# Designing an antibody against a Geomonas DUF86 protein

An arginine on a helix of the target, a DUF86 domain-containing protein from Geomonas, meets a cluster of aromatic and acidic side chains from the starting antibody Fv. All structures and binding effects here are computed, not measured, and may be mistaken.

Target: MTDDRKPRTLSEYLDDMQRSVNRLIEISGAGEAAFMANEDKQDAAIRHIQILGEVSGKLLKHYPAFVAENKSIPFRQISDMRNRLIHHYFGVSLDAVWKVLETDIPSLNVELGSLIVTSKNSIQKGRGVKI

Starting binder: VH: QVQLQQSGAELVKPGASVKLSCKASGYSPSFTYFYWVKQRPGQGLEWIGEILPVSGNTNFNEKFKSKATLTVDKSSSTAYMQLSSLTSEDSAVYYCTRDFSTPYWGQGTLVTVSA VL: DIQMTQSPASLSVSVGETVTITCRASENIGDFLAWYQQKQGKSPQLLVYAADILFDGVPSRFSGSGSGTQYSLKINSLQSEDFGSYYCQHNYNLPFTFGGGTKLEIK

Computed backbone of the complex, before any changes:
């Protein structure tokens, strides 16, 4: 049991998401044929998509104002995708997983990177506005 | 947000087929399904099945597997449901929805099967 | 198939009252449960998903709770616009079945 019982901060959740996005980009980097031929990459991709969904669910529950202000990131849809992946049936095909890697992950990387930079710049601006 | 526009009411004879449409507008991630739901007059909701546009993959409630055929036209973001061998039991409002948690519903299409 | 048993089937109440609608699943659905409101002549509208997360724009007088096989929707201080039908739905595994519905009527 941790001494602090400290809840995870918004910044920590965003960093968790960025780490999984980075791993997903690495997994897809050799292209579709390499992905379809490699079960370890497929399993890792599914696991990291599930992590993104879990963190998105925490953000929806604990930071609803932040989610409402940042509609460029589809947090609810990402959380819903995780729910698909943990069903007892396989409703998500490898084709769909690859499409997520090919199109949705690069978009998320751009949007998430901007949010993390803006958060750090806001802290800087609050302490030193004069440039 | 997503908007779903469904095709107009249908009056059809027993034994015929009907093809309903559902056009989506607005942003949706690539992994977003179209769902179809049946509601008979004065009754509850029944989940029919789903289609994932990016792959064309479908899943059905077994009750509807031989009744409904789902397709999608990705270029127009339009889902279709064909109902075959119609009977009076098929008279209902049919909704399309989008997303897993289904926050976006079309206005519904009334299908009336009458001799 | 997972069966969803919703109760009560109908309820006659006054504006300002607090109501609770329940939904029981035939097996554990792991909080994969949504609540919908359907006003007469309209499409259903999402209220709650993942058992207890309020959909964006839904008034805070609505709340979801429960786990395992037992779930509830609570409406505090009921407003005139809240009358209509309410449905639960699980999305744990296929098929994604609905509860039978609860009709909420003005007393």
């Amino acid at each position: 049991m941790t001494d602090d019982r400290k809840p995870r901060t918004l910044s920590e959740y965003l960093d968790d998401m960025q780490r999984s996005v980075n791993r997903l980009i690495e997994i897809s980097g050799a292209g579709e044929a390499a992905f379809m031929a490699n079960e370890d990459k497929q399993d890792a991709a599914i696991r990291h998509i599930q992590i993104l969904g879990e963190v998105s669910g925490k953000l929806l529950k604990h930071y609803p104002a932040f989610v409402a202000e940042n509609k460029s990131i589809p947090f609810r849809q990402i959380s819903d995708m995780r729910n698909r992946l943990i069903h007892h049936y396989f409703g998500v095909s490898l084709d769909a997983v690859w499409k997520v890697l090919e199109t949705d992950i690069p978009s998320l990387n751009v949007e998430l990177g901007s949010l993390i930079v803006t958060s750090k710049n806001s802290i800087q601006k609050g302490r030193g506005v004069k440039i | 947000q997503v908007q779903l526009q469904q095709s107009g009411a249908e009056l059809v004879k027993p034994g015929a087929s009907v093809k309903l449409s559902c056009k989506a507008s607005g942003y949706s991630p690539s992994f977003t399904y179209f769902y179809w739901v049946k509601q008979r007059p004065g009754q509850g909701l029944e989940w029919i099945g789903e289609i994932l546009p990016v792959s064309g993959n479908t899943n059905f409630n077994e009750k509807f597997k031989s009744k409904a055929t789902l397709t999608v036209d990705k270029s127009s973001s339009t889902a279709y449901m064909q109902l075959s061998s119609l009977t009076s039991e098929d008279s209902a409002v049919y909704y399309c929805t989008r997303d897993f948690s289904t926050p976006y519903w079309g206005q519904g299409t009334l299908v009336t099967v009458s001799a | 198939d997972i069966q969803m048993t919703q109760s009560p089937a109908s309820l006659s109440v006054s504006v300002g009252e607090t109501v609770t609608i329940t939904c029981r699943a035939s097996e554990n659905i792991g909080d994969f449960l949504a609540w919908y409101q359907q006003k007469q002549g309209k499409s259903p509208q999402l209220l709650v998903y993942a058992a207890d997360i309020l959909f964006d724009g839904v008034p805070s007088r609505f709340s979801g709770s429960g786990s395992g096989t037992q779930y509830s929707l609570k409406i505090n201080s009921l407003q005139s616009e809240d009358f209509g039908s309410y449905y639960c739905q699980h999305n744990y595994n296929l098929p994604f079945t609905f509860g039978g519905g609860t009709k909420l009527e003005i007393k």

That arginine is R84. Target residues have no prefix, while H: and L: mark the binder's heavy and light chains, each numbered sequentially. Each round is compared with the parent sequence, the best design so far.

## Round 1: H:S55D and H:P103A

Problem: Do H:S55D and H:P103A help or harm binding?

Solution: They are predicted to help, and both enter the parent sequence. In CDR-H2, serine only grazes S93, whereas aspartate reaches it with a hydrogen bond. Position H:103 skims R76 before and after. The new bond may explain the gain, but neither substitution is tested alone.

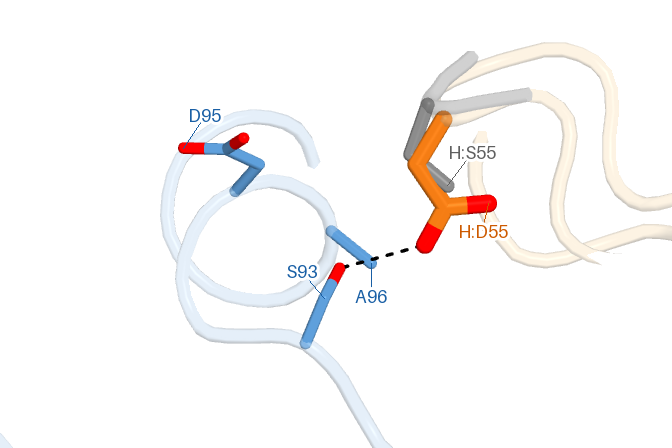
H:S55D near S93, D95 and A96, with the old side chain gray, the new one orange and target residues blue. Throughout, dashed lines are the polar contacts of just the one model drawn; only those that persist from model to model count as bonds in the text.

## Round 2: H:F31G

Problem: Is binding lost with H:F31G?

Solution: Yes, predicted binding falls sharply, and the complex cannot be modelled reliably. This CDR-H1 phenylalanine rests against M81, R84, V92, A96 and V100. Glycine has no side chain, so it presumably leaves that largely hydrophobic patch unfilled.

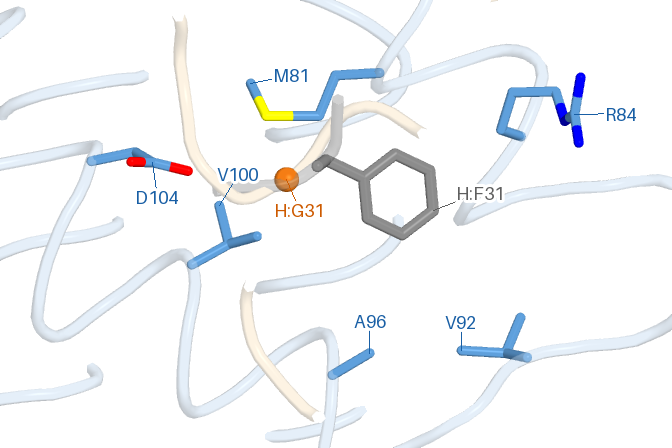
H:F31G beside M81, R84, V92, A96 and V100.

## Round 3: H:F31W and L:L94I

Problem: Do H:F31W and L:L94I weaken or strengthen binding?

Solution: They strengthen it in the model, and both are kept. Tryptophan retains M81 and V100, trades its other contacts for Q77, I78 and D104, and hydrogen-bonds to the Q77 backbone. In CDR-L3, isoleucine settles against F90, where leucine only brushed H88. Either improved fit could contribute.

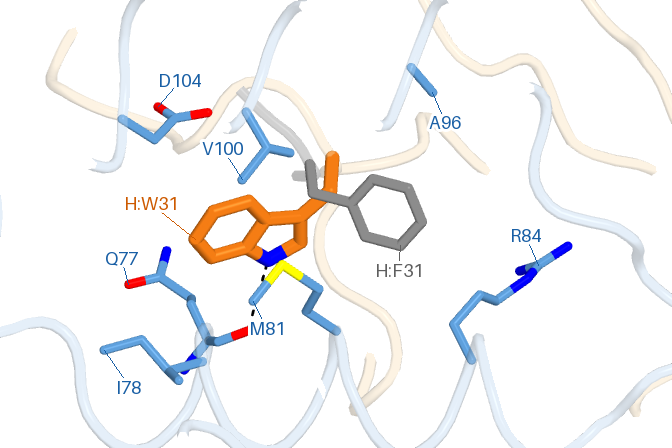
H:F31W among Q77, I78, M81, V100 and D104.

## Round 4: H:S30T and H:D55G

Problem: Would H:S30T and H:D55G likely compromise the binder's hold?

Solution: Yes, severely by prediction, leaving no trustworthy pose. H:S30 hydrogen-bonds to D104 through side chain and backbone, and threonine's extra methyl might crowd that arrangement. Glycine cannot reproduce aspartate's bond to S93. Either could be responsible.

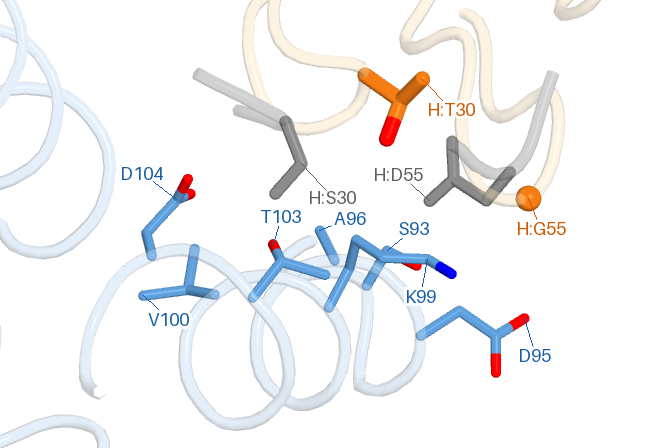
H:S30T and H:D55G with S93, K99 and D104.

## Round 5: H:P29R and H:Y35P

Problem: Should H:P29R with H:Y35P be avoided?

Solution: Yes, predicted binding drops steeply, and the binder's placement becomes uncertain. Arginine brings a long, charged chain where proline lay against Q77. H:Y35 only brushes R84, but proline there could distort the strand supporting CDR-H1. Their effects cannot be separated.

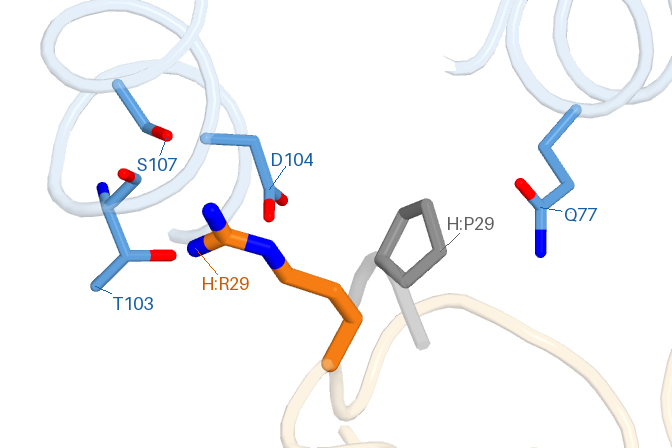
H:P29R near Q77 and D104, laid onto the earlier design's pose.

## Round 6: H:D55Y and L:Y49K

Problem: Do H:D55Y and L:Y49K weaken the interaction?

Solution: Yes, greatly in the prediction, with no dependable pose. The framework tyrosine L:Y49 lies against R76, which may repel a lysine. The other substitution replaces the aspartate bonded to S93 with a bulky ring.

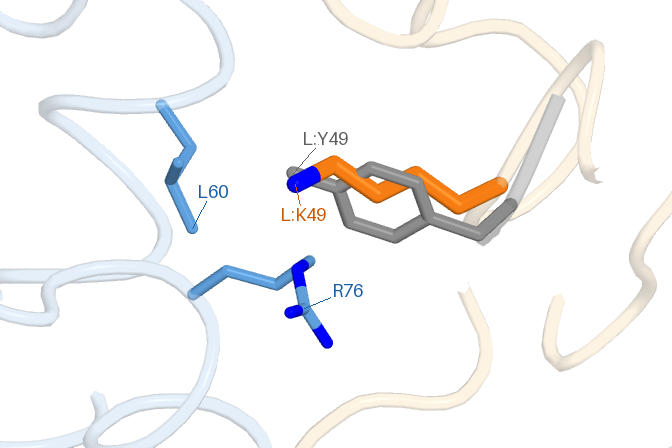
L:Y49K near L60 and R76, laid onto the earlier design's pose.

## Round 7: H:A103K and L:F96I

Problem: Are H:A103K and L:F96I helpful or harmful?

Solution: Together they are predicted to be very harmful, and no convincing complex emerges. Lysine adds positive charge where alanine skimmed R76, while isoleucine removes the ring that met F90. Repulsion and lost packing are both plausible.

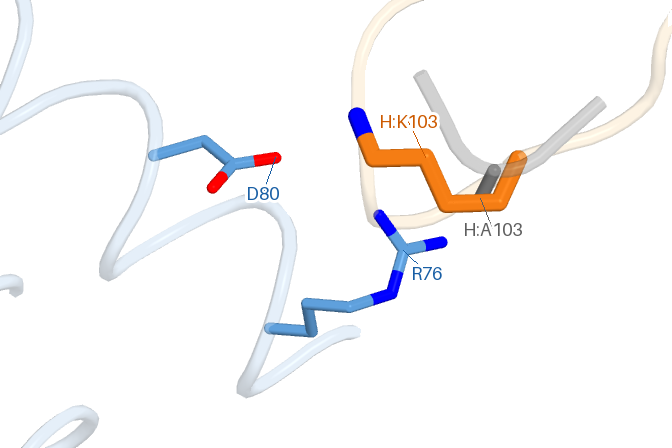
H:A103K near R76 and D80, laid onto the earlier design's pose.

## Round 8: L:F55E

Problem: Does L:F55E cost any binding?

Solution: No, predicted binding is roughly preserved, and the parent sequence stays. In CDR-L2, packing against R76 becomes a salt bridge. However, H:D99 loses its own bridge to R76, so the changes may cancel.

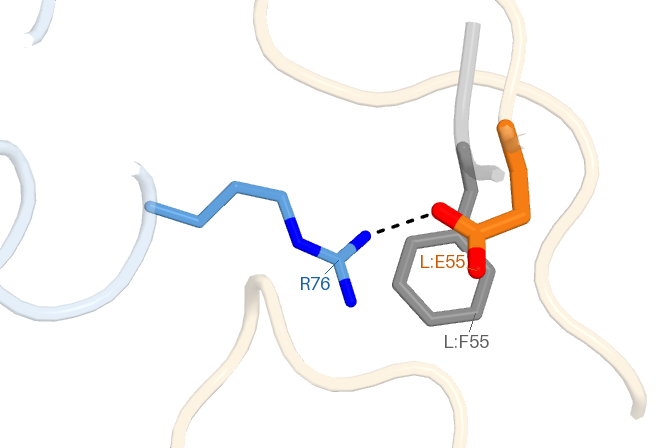
L:F55E beside R76.

## Round 9: H:P29L

Problem: Does H:P29L strengthen or weaken binding?

Solution: It strengthens predicted binding and joins the parent sequence. Proline touched only Q77. Leucine also reaches P74, I78, M81 and D104, and its backbone hydrogen-bonds to Q77. H:W31 gives up Q77 and I78 for L85, A96 and V97, so the two side chains appear to cover the hydrophobic surface more fully.

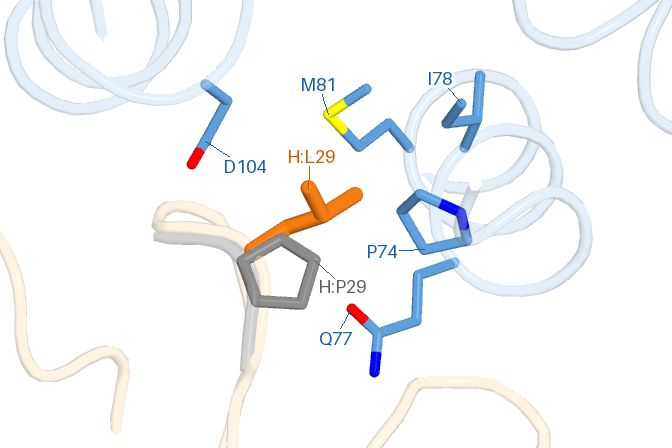
H:P29L among P74, Q77, I78, M81 and D104.

## Round 10: H:P53L

Problem: Is H:P53L likely to loosen the binder's grip?

Solution: Yes, the modelled grip loosens. Neither residue steadily touches the target, and H:F100 even gains a backbone hydrogen bond to D80, so contacts do not explain this. Proline may help shape CDR-H2.

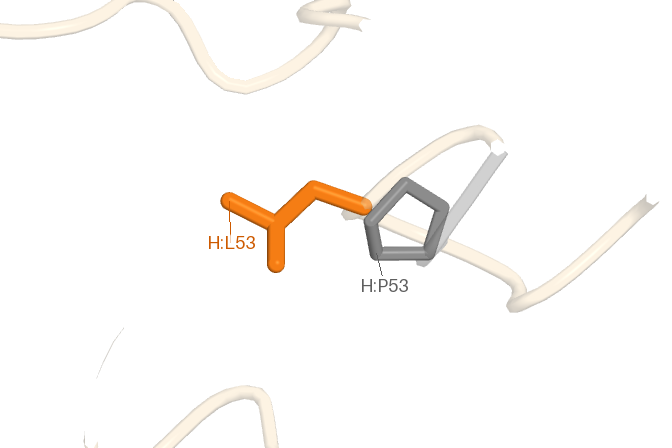
H:P53L, with no target residue close enough to draw.

## Round 11: H:Y33M and L:F55E

Problem: Is H:Y33M with L:F55E best avoided?

Solution: Yes, predicted binding drops. Methionine still lies against R84 but lacks tyrosine's hydrogen bond to it, while glutamate again bridges to R76. Because L:F55E was neutral in an earlier parent sequence, suspicion falls on the lost tyrosine.

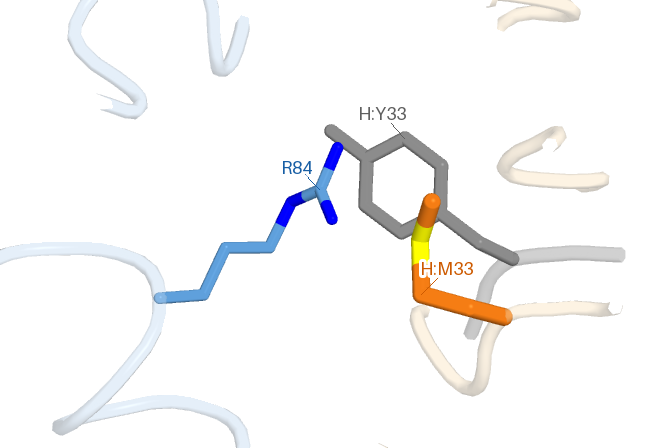
H:Y33M beside R84.

## Round 12: H:S30D and L:Y92N

Problem: Does the interaction suffer with H:S30D and L:Y92N?

Solution: Yes, it is computed to weaken. Aspartate still touches K99 but loses both hydrogen bonds to D104, plausibly through like-charge repulsion, and H:L29 sheds contacts. Asparagine only grazes H87, losing tyrosine's packing and backbone bond. Both may matter.

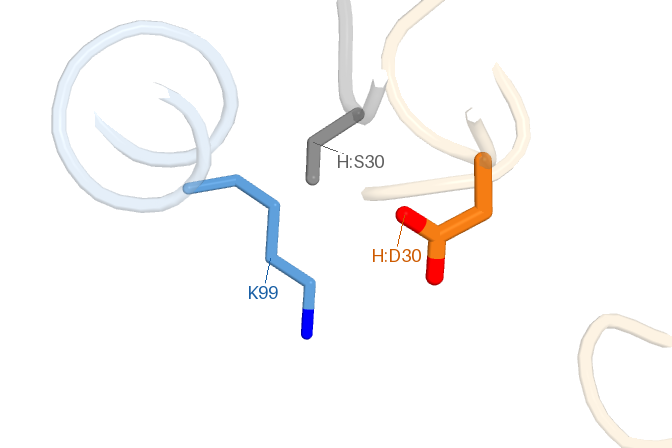
H:S30D near K99, with the old binder laid onto the new pose.

## Round 13: L:F55A

Problem: Does L:F55A help or harm binding?

Solution: It harms predicted binding. Alanine loses phenylalanine's contact with R76, and the H:D99 salt bridge also disappears. Since glutamate was tolerated, this position seems to need a side chain that engages R76, whether by ring or by charge.

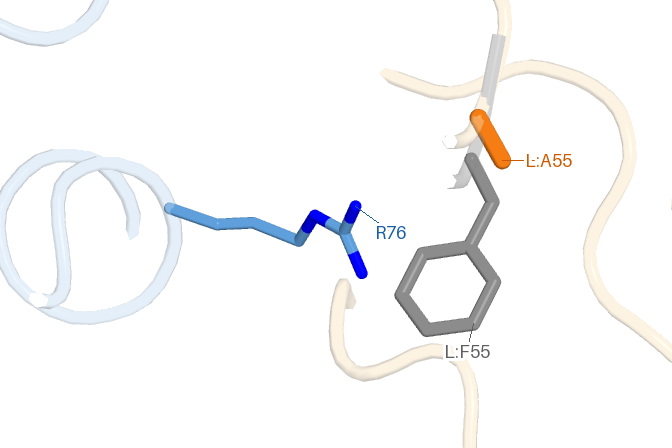
L:F55A beside R76.

## Round 14: H:F100T

Problem: Is binding lost with H:F100T?

Solution: Yes, predicted binding declines. This CDR-H3 phenylalanine spans D80, N83 and R84, but threonine reaches only D80, and H:Y33 loses its hydrogen bond to R84. A broad ring probably suits this stretch of helix better.

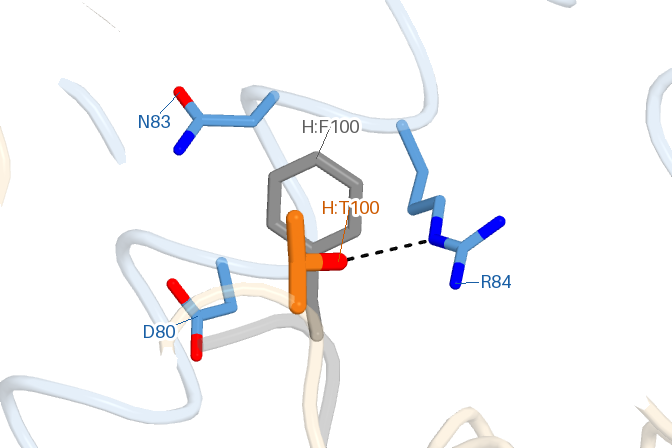
H:F100T facing D80, N83 and R84.

## Round 15: H:S28N and H:D55Y

Problem: Do H:S28N and H:D55Y weaken or strengthen binding?

Solution: They weaken it drastically in the model, leaving the pose unresolved. H:S28 only brushes Q77, whereas H:D55 bonds to S93. Every pair replacing this aspartate fares badly, which suggests it matters without isolating its effect.

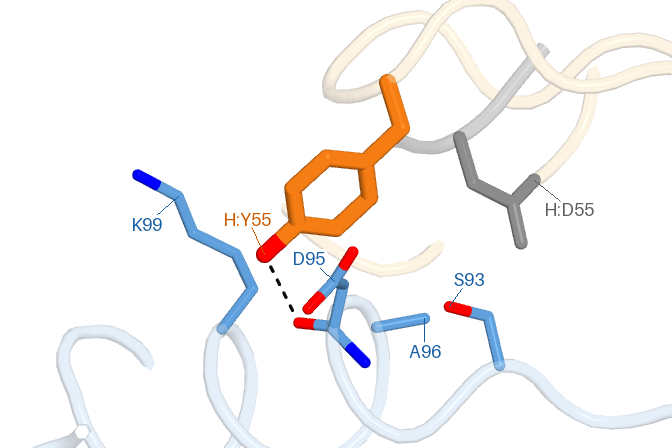
H:D55Y near S93, D95, A96 and K99.

## Round 16: L:Y92F and L:F96P

Problem: Would L:Y92F and L:F96P compromise the hold?

Solution: Yes, the predicted hold slackens. Phenylalanine preserves tyrosine's packing and backbone bond with H87, but proline loses the contact with F90. That makes L:F96P the likelier cause.

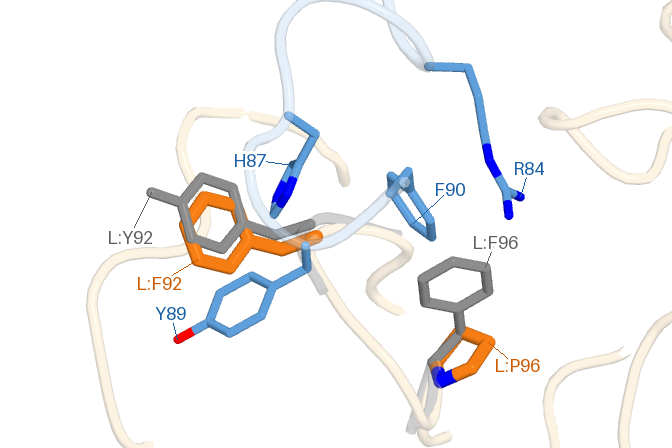
L:Y92F and L:F96P near H87, Y89 and F90.

## Round 17: L:N93Q and L:F96W

Problem: Should L:N93Q with L:F96W be avoided?

Solution: Not necessarily; the pair is about neutral in the prediction and is not adopted. Glutamine meets Y89 as asparagine did. Tryptophan touches F90 and R84 only lightly, yet an aromatic ring may suffice here.

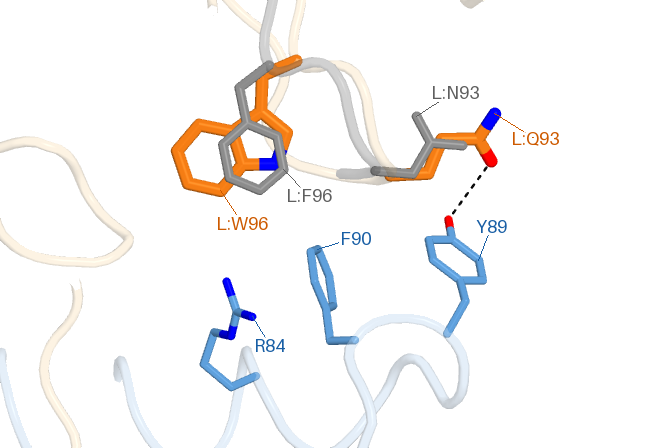
L:N93Q and L:F96W near R84, Y89 and F90.

## What this target wants

The best design carries H:P29L, H:F31W, H:S55D, H:P103A and L:L94I. It is predicted to bind far better than the start, with moderate confidence in the interface.

Final binder: VH: QVQLQQSGAELVKPGASVKLSCKASGYSLSWTYFYWVKQRPGQGLEWIGEILPVDGNTNFNEKFKSKATLTVDKSSSTAYMQLSSLTSEDSAVYYCTRDFSTAYWGQGTLVTVSA VL: DIQMTQSPASLSVSVGETVTITCRASENIGDFLAWYQQKQGKSPQLLVYAADILFDGVPSRFSGSGSGTQYSLKINSLQSEDFGSYYCQHNYNIPFTFGGGTKLEIK

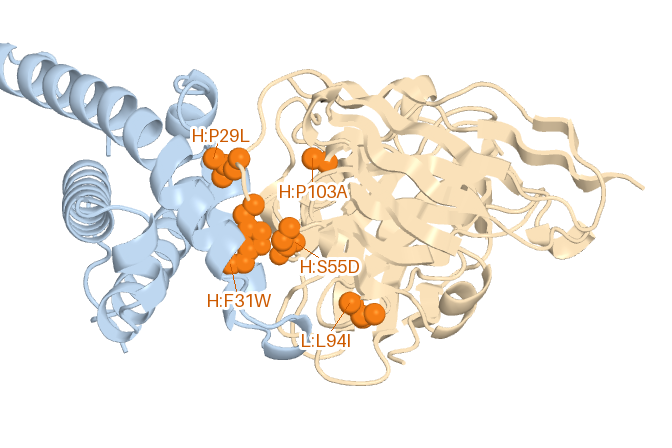
The final complex, target pale blue and binder pale orange, with side chains that differ from the start as orange spheres.

The predictions favor leucine at H:29 and a large aromatic at H:31, covering the surface around I78, M81 and V100. Small polar partners sit alongside: H:S30 for D104 and H:D55 for S93. R84 is held by H:Y33, H:Y35, H:E50 and the ring of H:F100. R76 takes a salt bridge from H:D99 and suits a ring or an acid at L:55. Aromatics at L:92 and L:96, with L:I94, face H87 and F90.

The predictions discourage shrinking H:31, H:100 or L:55 to small residues, and swapping H:P53 for leucine. Less certainly, since the evidence comes from paired substitutions, they argue against positive charge near R76, an acid facing D104, and proline at H:35 or L:96.